User: The target is the CARDB domain-containing protein from Archaeoglobus veneficus.

Target sequence: MENLQLIAESIRFSNPVPSPGEKVRIEAKISNADEEPCSFVAVFYWAPEIIMSPQQAAMYATPEYEIHRQDVELRGRESISISFEWEAKEGFKCVFFYAK

Starting minibinder: NPAIERIFDLVREASPDLVVLSEEREEPDRLVVRLRREDNGNLATLTLVLTDEGDVQVTLTEDDDGELWVFQLRNAAKVTLEEFNQ

Expert: All structures and outcomes here are computed predictions, untested by experiment.

User: Does N42->Y make this a weaker binder?

Expert: Yes, it is predicted to be much weaker. Neither asparagine nor tyrosine at this position in the binder's third strand touches the target steadily, so the contacts don't explain the loss.

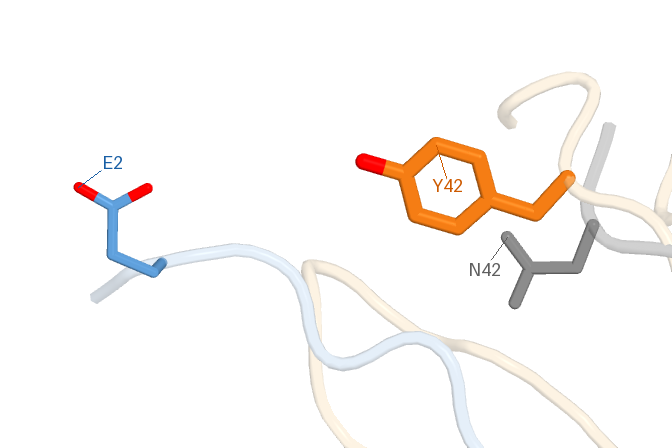
N42->Y with target E2, showing the old side chain in gray, the new one in orange and the target in blue. These views use one predicted model apiece and draw its polar contacts as dashes; a bond that most other predictions lack is treated as absent in the text.

User: Is the L73->I variant expected to keep, gain or lose binding?

Expert: It is likely to keep it, and the parent stays. Leucine, in the binder's fifth strand, rests against target I50, while isoleucine reaches both I50 and M52. A hydrophobic side chain of the same size seems to serve equally well.

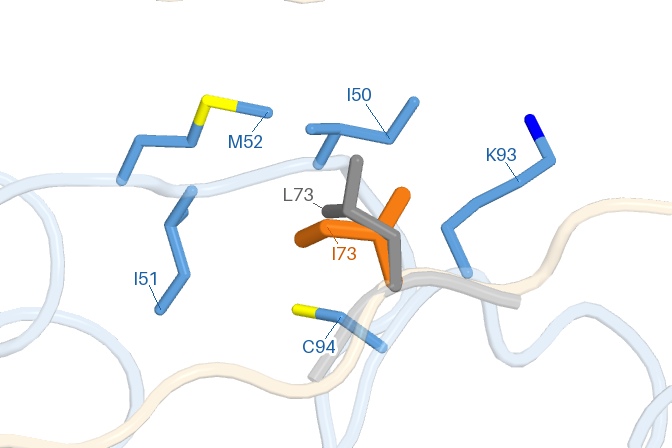
L73->I with target I50, I51 and M52.

User: Does E62->R leave affinity intact?

Expert: No, predicted affinity drops sharply. Glutamate in the binder's fourth strand lies against target P54. With the longer, oppositely charged arginine, the binder cannot be placed reliably, so the cause is uncertain.

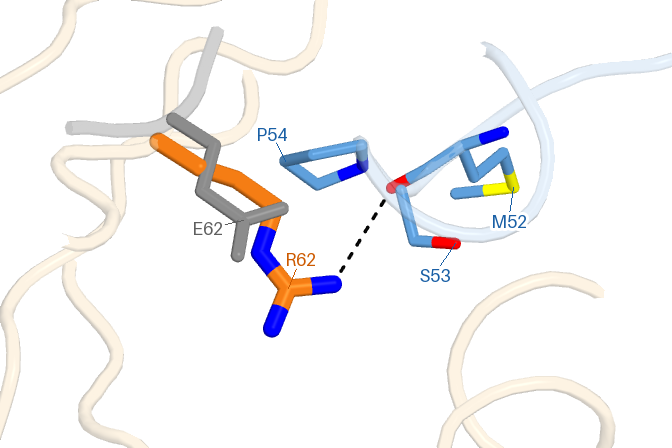
E62->R with target M52, S53 and P54.

User: Could A14->T weaken the interaction?

Expert: Unlikely; it is predicted to stay similar, and the parent keeps alanine. In the binder's first helix, threonine preserves the contact with target M52 and the backbone hydrogen bond to Q56, and also touches I50. There appears to be room for a slightly larger residue.

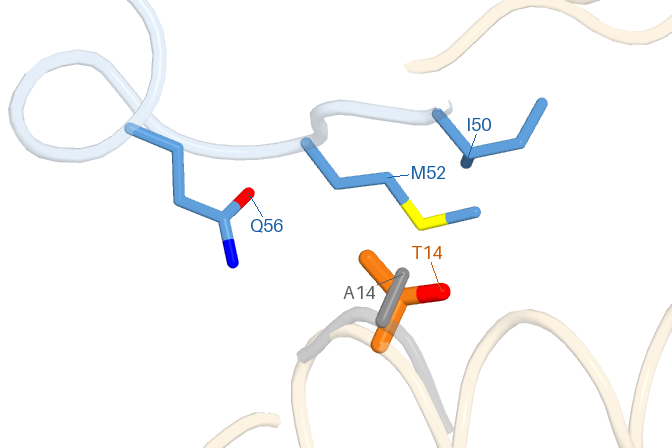
A14->T with target I50, M52 and Q56.

User: After R37->F, does binding go down?

Expert: Yes, predicted binding falls steeply. Arginine, in the binder's second strand, hydrogen-bonds to the backbone of target M52 and leans on S53. A phenyl ring cannot make that bond, which may be why no dependable bound arrangement emerges.

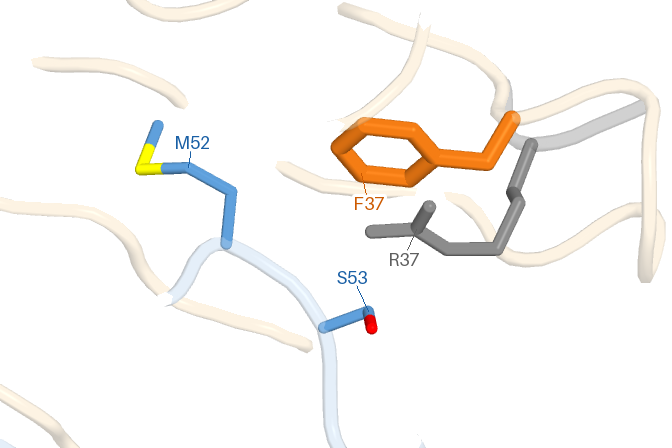
R37->F laid onto the parent's pose, with target M52 and S53.

User: Does Q72->Y make the binder weaker?

Expert: Not weaker; it is predicted to be stronger, and this variant becomes the parent. In the binder's fifth strand, tyrosine gives up glutamine's hydrogen bond to the backbone of target I11. It keeps the contacts with I11 and F13 and the backbone pairing with V95, and now also lies against V95. The ring plausibly covers this hydrophobic patch better.

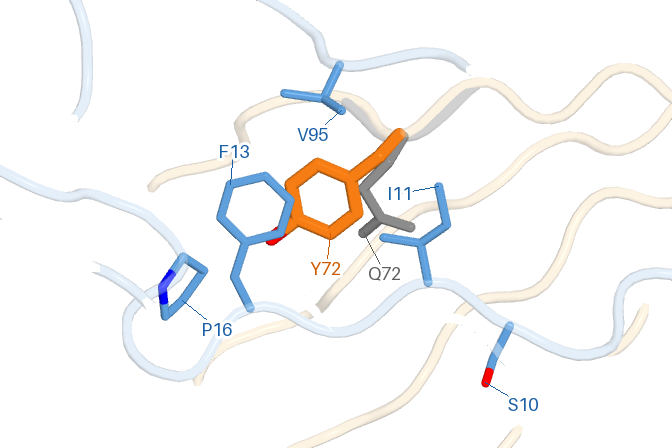
Q72->Y with target I11, F13 and V95.

User: Should L73->F keep, gain or lose binding?

Expert: It is expected to lose a great deal. Phenylalanine adds target I51 to leucine's contacts with I50 and M52, but binder A14 loses target M52 and Q56, and binder D55 loses target P16. Since isoleucine is tolerated, the ring's bulk may be shifting the binder.

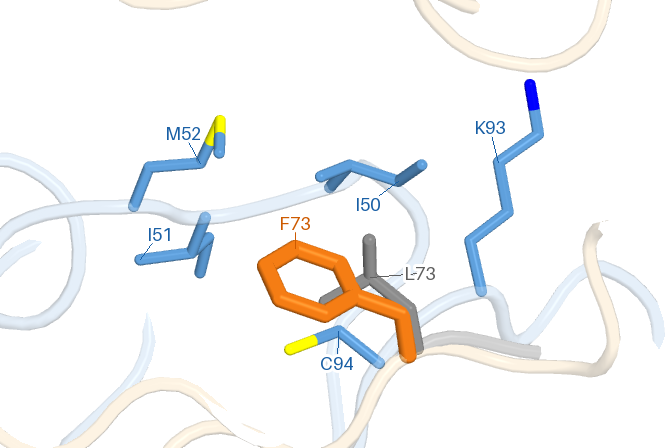
L73->F with target I50, I51 and M52.

User: Is affinity intact after Q57->E?

Expert: Predicted affinity actually increases, so this replacement joins Y72 in the parent. In the binder's fourth strand, both residues hydrogen-bond to the backbone of target F13 and touch P16. Those contacts don't explain the gain, but the new negative charge may attract nearby target R12.

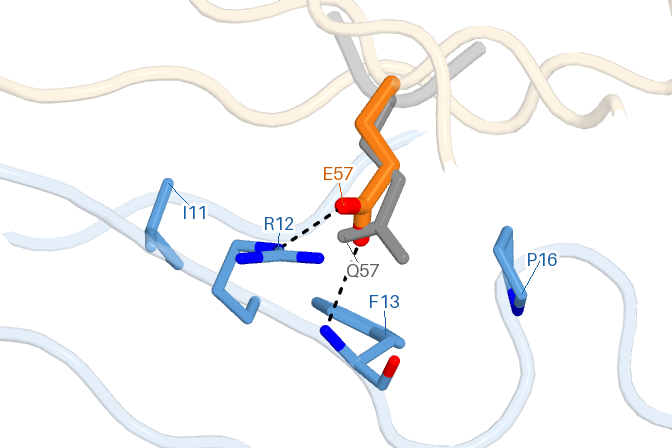
Q57->E with target R12, F13 and P16.

User: Could A14->I weaken the interaction?

Expert: Yes, it is predicted to weaken it. Isoleucine retains alanine's contacts and adds target I51, but binder D55 and E57 lose target P16, and E57 loses its hydrogen bond to target F13. This helix position seems to accommodate threonine, while a larger residue disturbs contacts elsewhere.

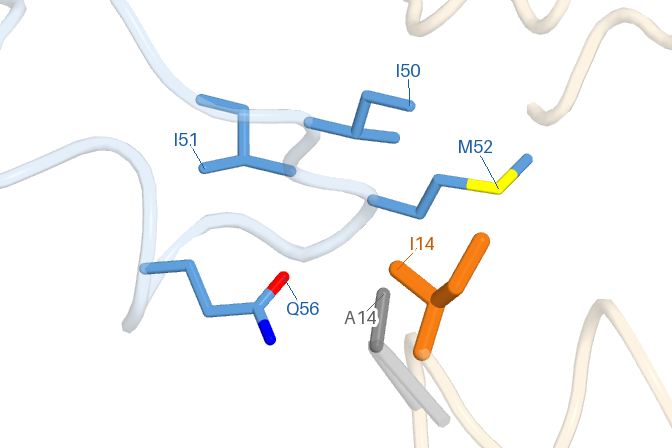
A14->I with target I50, I51, M52 and Q56.

User: Does binding go down with V11->A?

Expert: Yes, modelled binding goes down a long way. Alanine in the binder's first helix still touches target M52, but binder E57 loses its bond to target F13, and binder R74 loses target V17. Valine's extra bulk may support the binder's fold or its seating on the target.

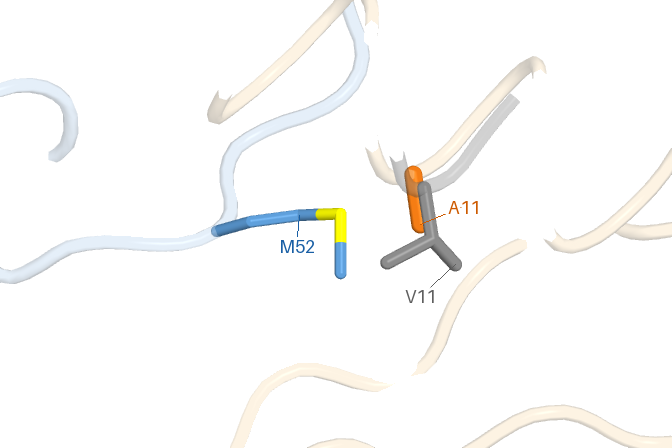
V11->A with target M52.

User: Is the G66->E variant a weaker binder?

Expert: Yes, far weaker in the prediction. This binder loop glycine makes a backbone hydrogen bond with target L4, and the variant has no trustworthy placement. Glycine allows backbone angles that other residues resist, and the loop may need them.

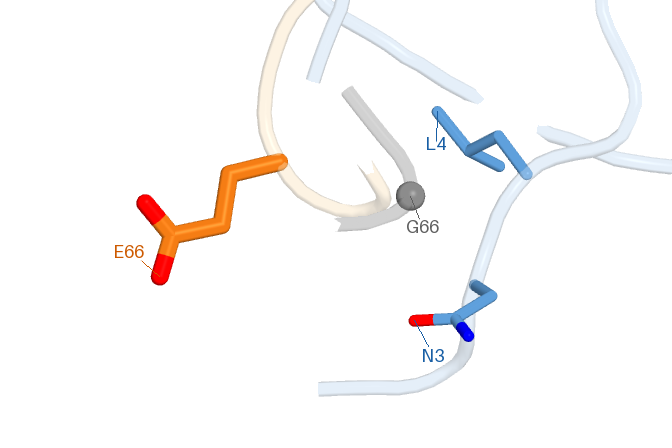
G66->E laid onto the parent's pose, with target N3 and L4.

User: Is L68->R likely to keep, gain or lose binding?

Expert: A large loss is expected. Leucine in the binder's fifth strand sits against target L6 and A8, and its backbone pairs with A99. Of these, arginine retains only L6. Binder T61 and V70 pick up target A8, but binder A14 loses its contacts. A long, charged side chain probably suits this nonpolar patch poorly.

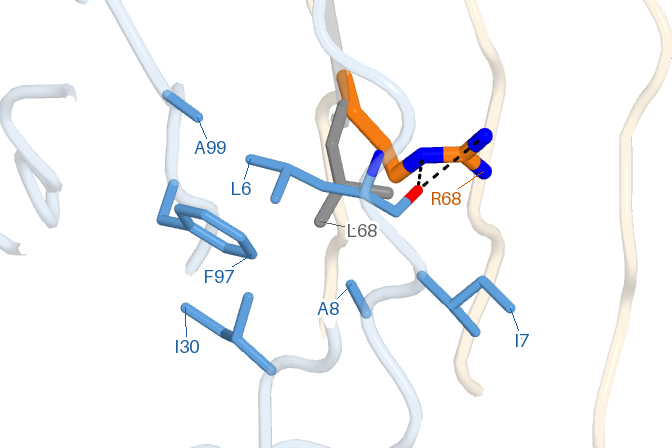
L68->R with target L6, A8 and A99.

User: Does Y72->F leave affinity intact?

Expert: No, computed affinity drops sharply. Phenylalanine keeps the contacts with target I11, F13 and V95, yet binder E57 loses its hold on target F13 and P16. Tyrosine's hydroxyl seems to matter, although it shows no hydrogen bond to the target that would explain why.

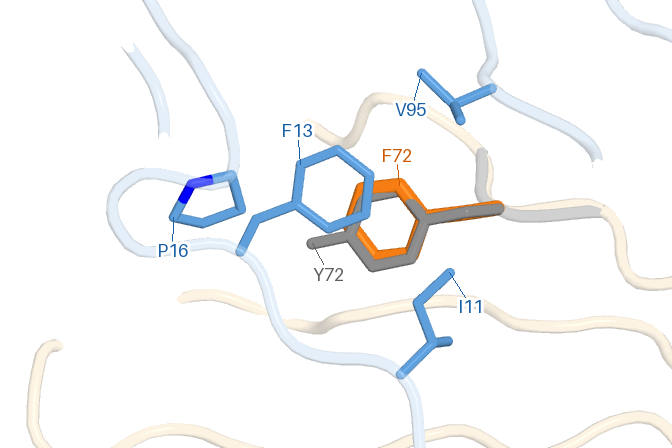
Y72->F with target I11, F13, P16 and V95.

User: Could R37->S weaken the interaction?

Expert: Yes, it is predicted to weaken it greatly. Serine has no lasting contact with the target, giving up arginine's hold on M52 and S53, and binder A14 loses target I50 and Q56. Together with the phenylalanine result, this suggests that the position needs both reach and a hydrogen bond donor.

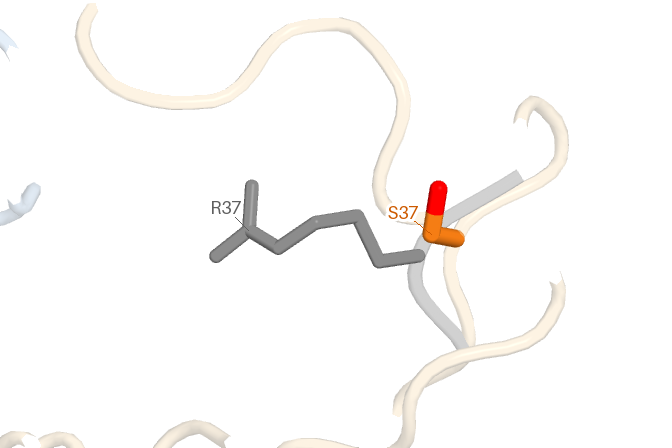
R37->S, with the parent laid onto the variant's pose and no target residue near enough to draw.

User: After E67->D, does binding go down?

Expert: Yes, predicted binding goes down. Glutamate in the binder's fifth strand lies against target K100, whereas aspartate only grazes A99 and K100. The charge is the same, so the shorter reach is the likely cause.

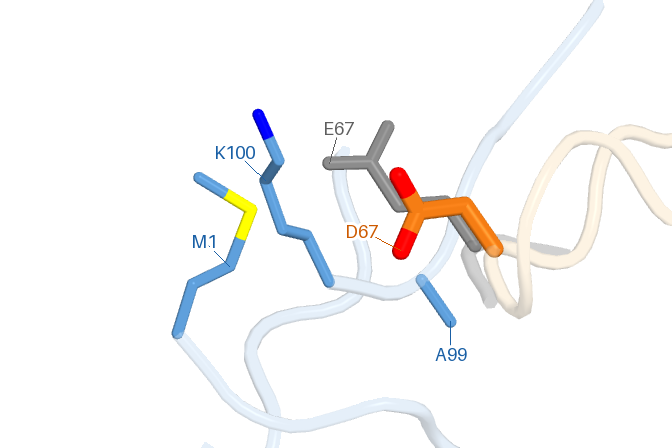
E67->D with target A99 and K100.

User: Does D65->E make the binder weaker?

Expert: Not weaker, just about equivalent in the prediction, so the parent stays. Either acid in this binder loop merely brushes target N3, which may be why length matters little. Binder E67 loses its contact with target K100, here without evident cost.

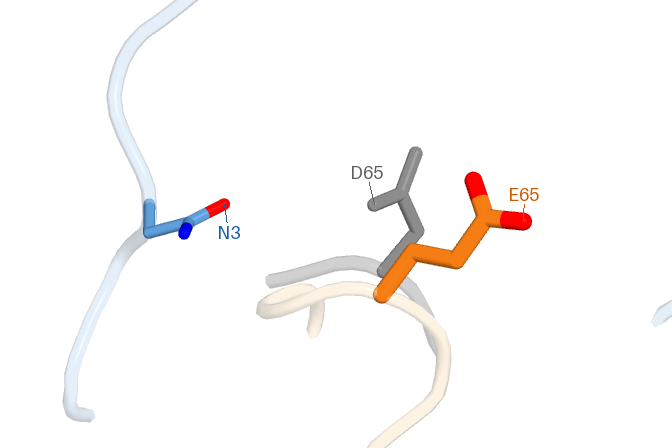
D65->E with target N3.

User: Is D63->K expected to keep, gain or lose binding?

Expert: It is expected to gain binding, and the replacement is kept. In the parent, this fourth-strand aspartate has no stable target contact, while lysine hydrogen-bonds to the backbone of target L4. Its length and amino group probably let it reach a carbonyl that aspartate cannot bond with.

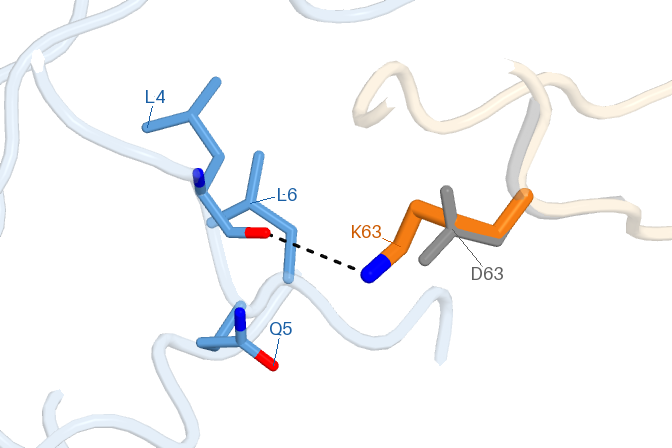
D63->K with target L4, Q5 and L6.

User: Which design is best overall?

Expert: The one carrying Q57->E + D63->K + Q72->Y, which is predicted to bind far better than the start. Its interface is modelled with confidence and includes a salt bridge from binder E57 to target R12.

Final sequence: NPAIERIFDLVREASPDLVVLSEEREEPDRLVVRLRREDNGNLATLTLVLTDEGDVEVTLTEKDDGELWVFYLRNAAKVTLEEFNQ

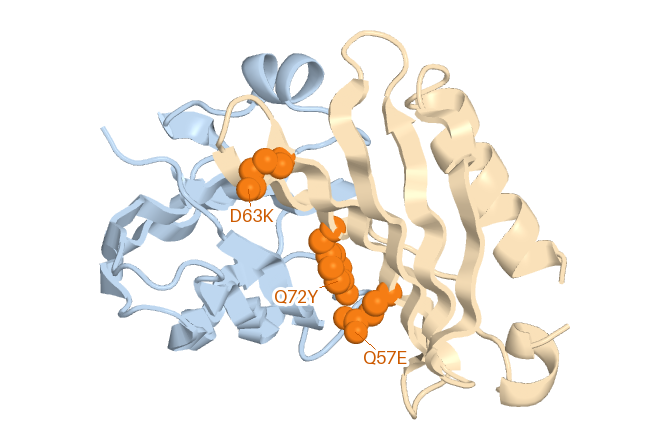
The final complex, with the target in pale blue, the binder in pale orange and the side chains of Q57->E + D63->K + Q72->Y as orange spheres.

User: What does this target want from a binder?

Expert: The predictions favor backbone pairing from binder L68, V70, Y72 and R74 to target A99, F97, V95 and K93, with the rings of binder W69 and F71 against target P54 and F96. Along that stretch of the binder, they favor nonpolar leucine at 68, tyrosine at 72, and leucine or isoleucine at 73.

Around target I50 and M52, the binder does best with valine at 11, a small residue at 14 and arginine at 37. Elsewhere, the predictions prefer glutamate at 57, 62 and 67, lysine at 63 and glycine at 66.

They disfavor large side chains at binder positions 14 and 66, phenylalanine at 37, 72 or 73, arginine at 62 or 68, and shortening at 11, 37 or 67. Extra contact near target I51 is no benefit in these variants, where it comes with contacts lost near target P16.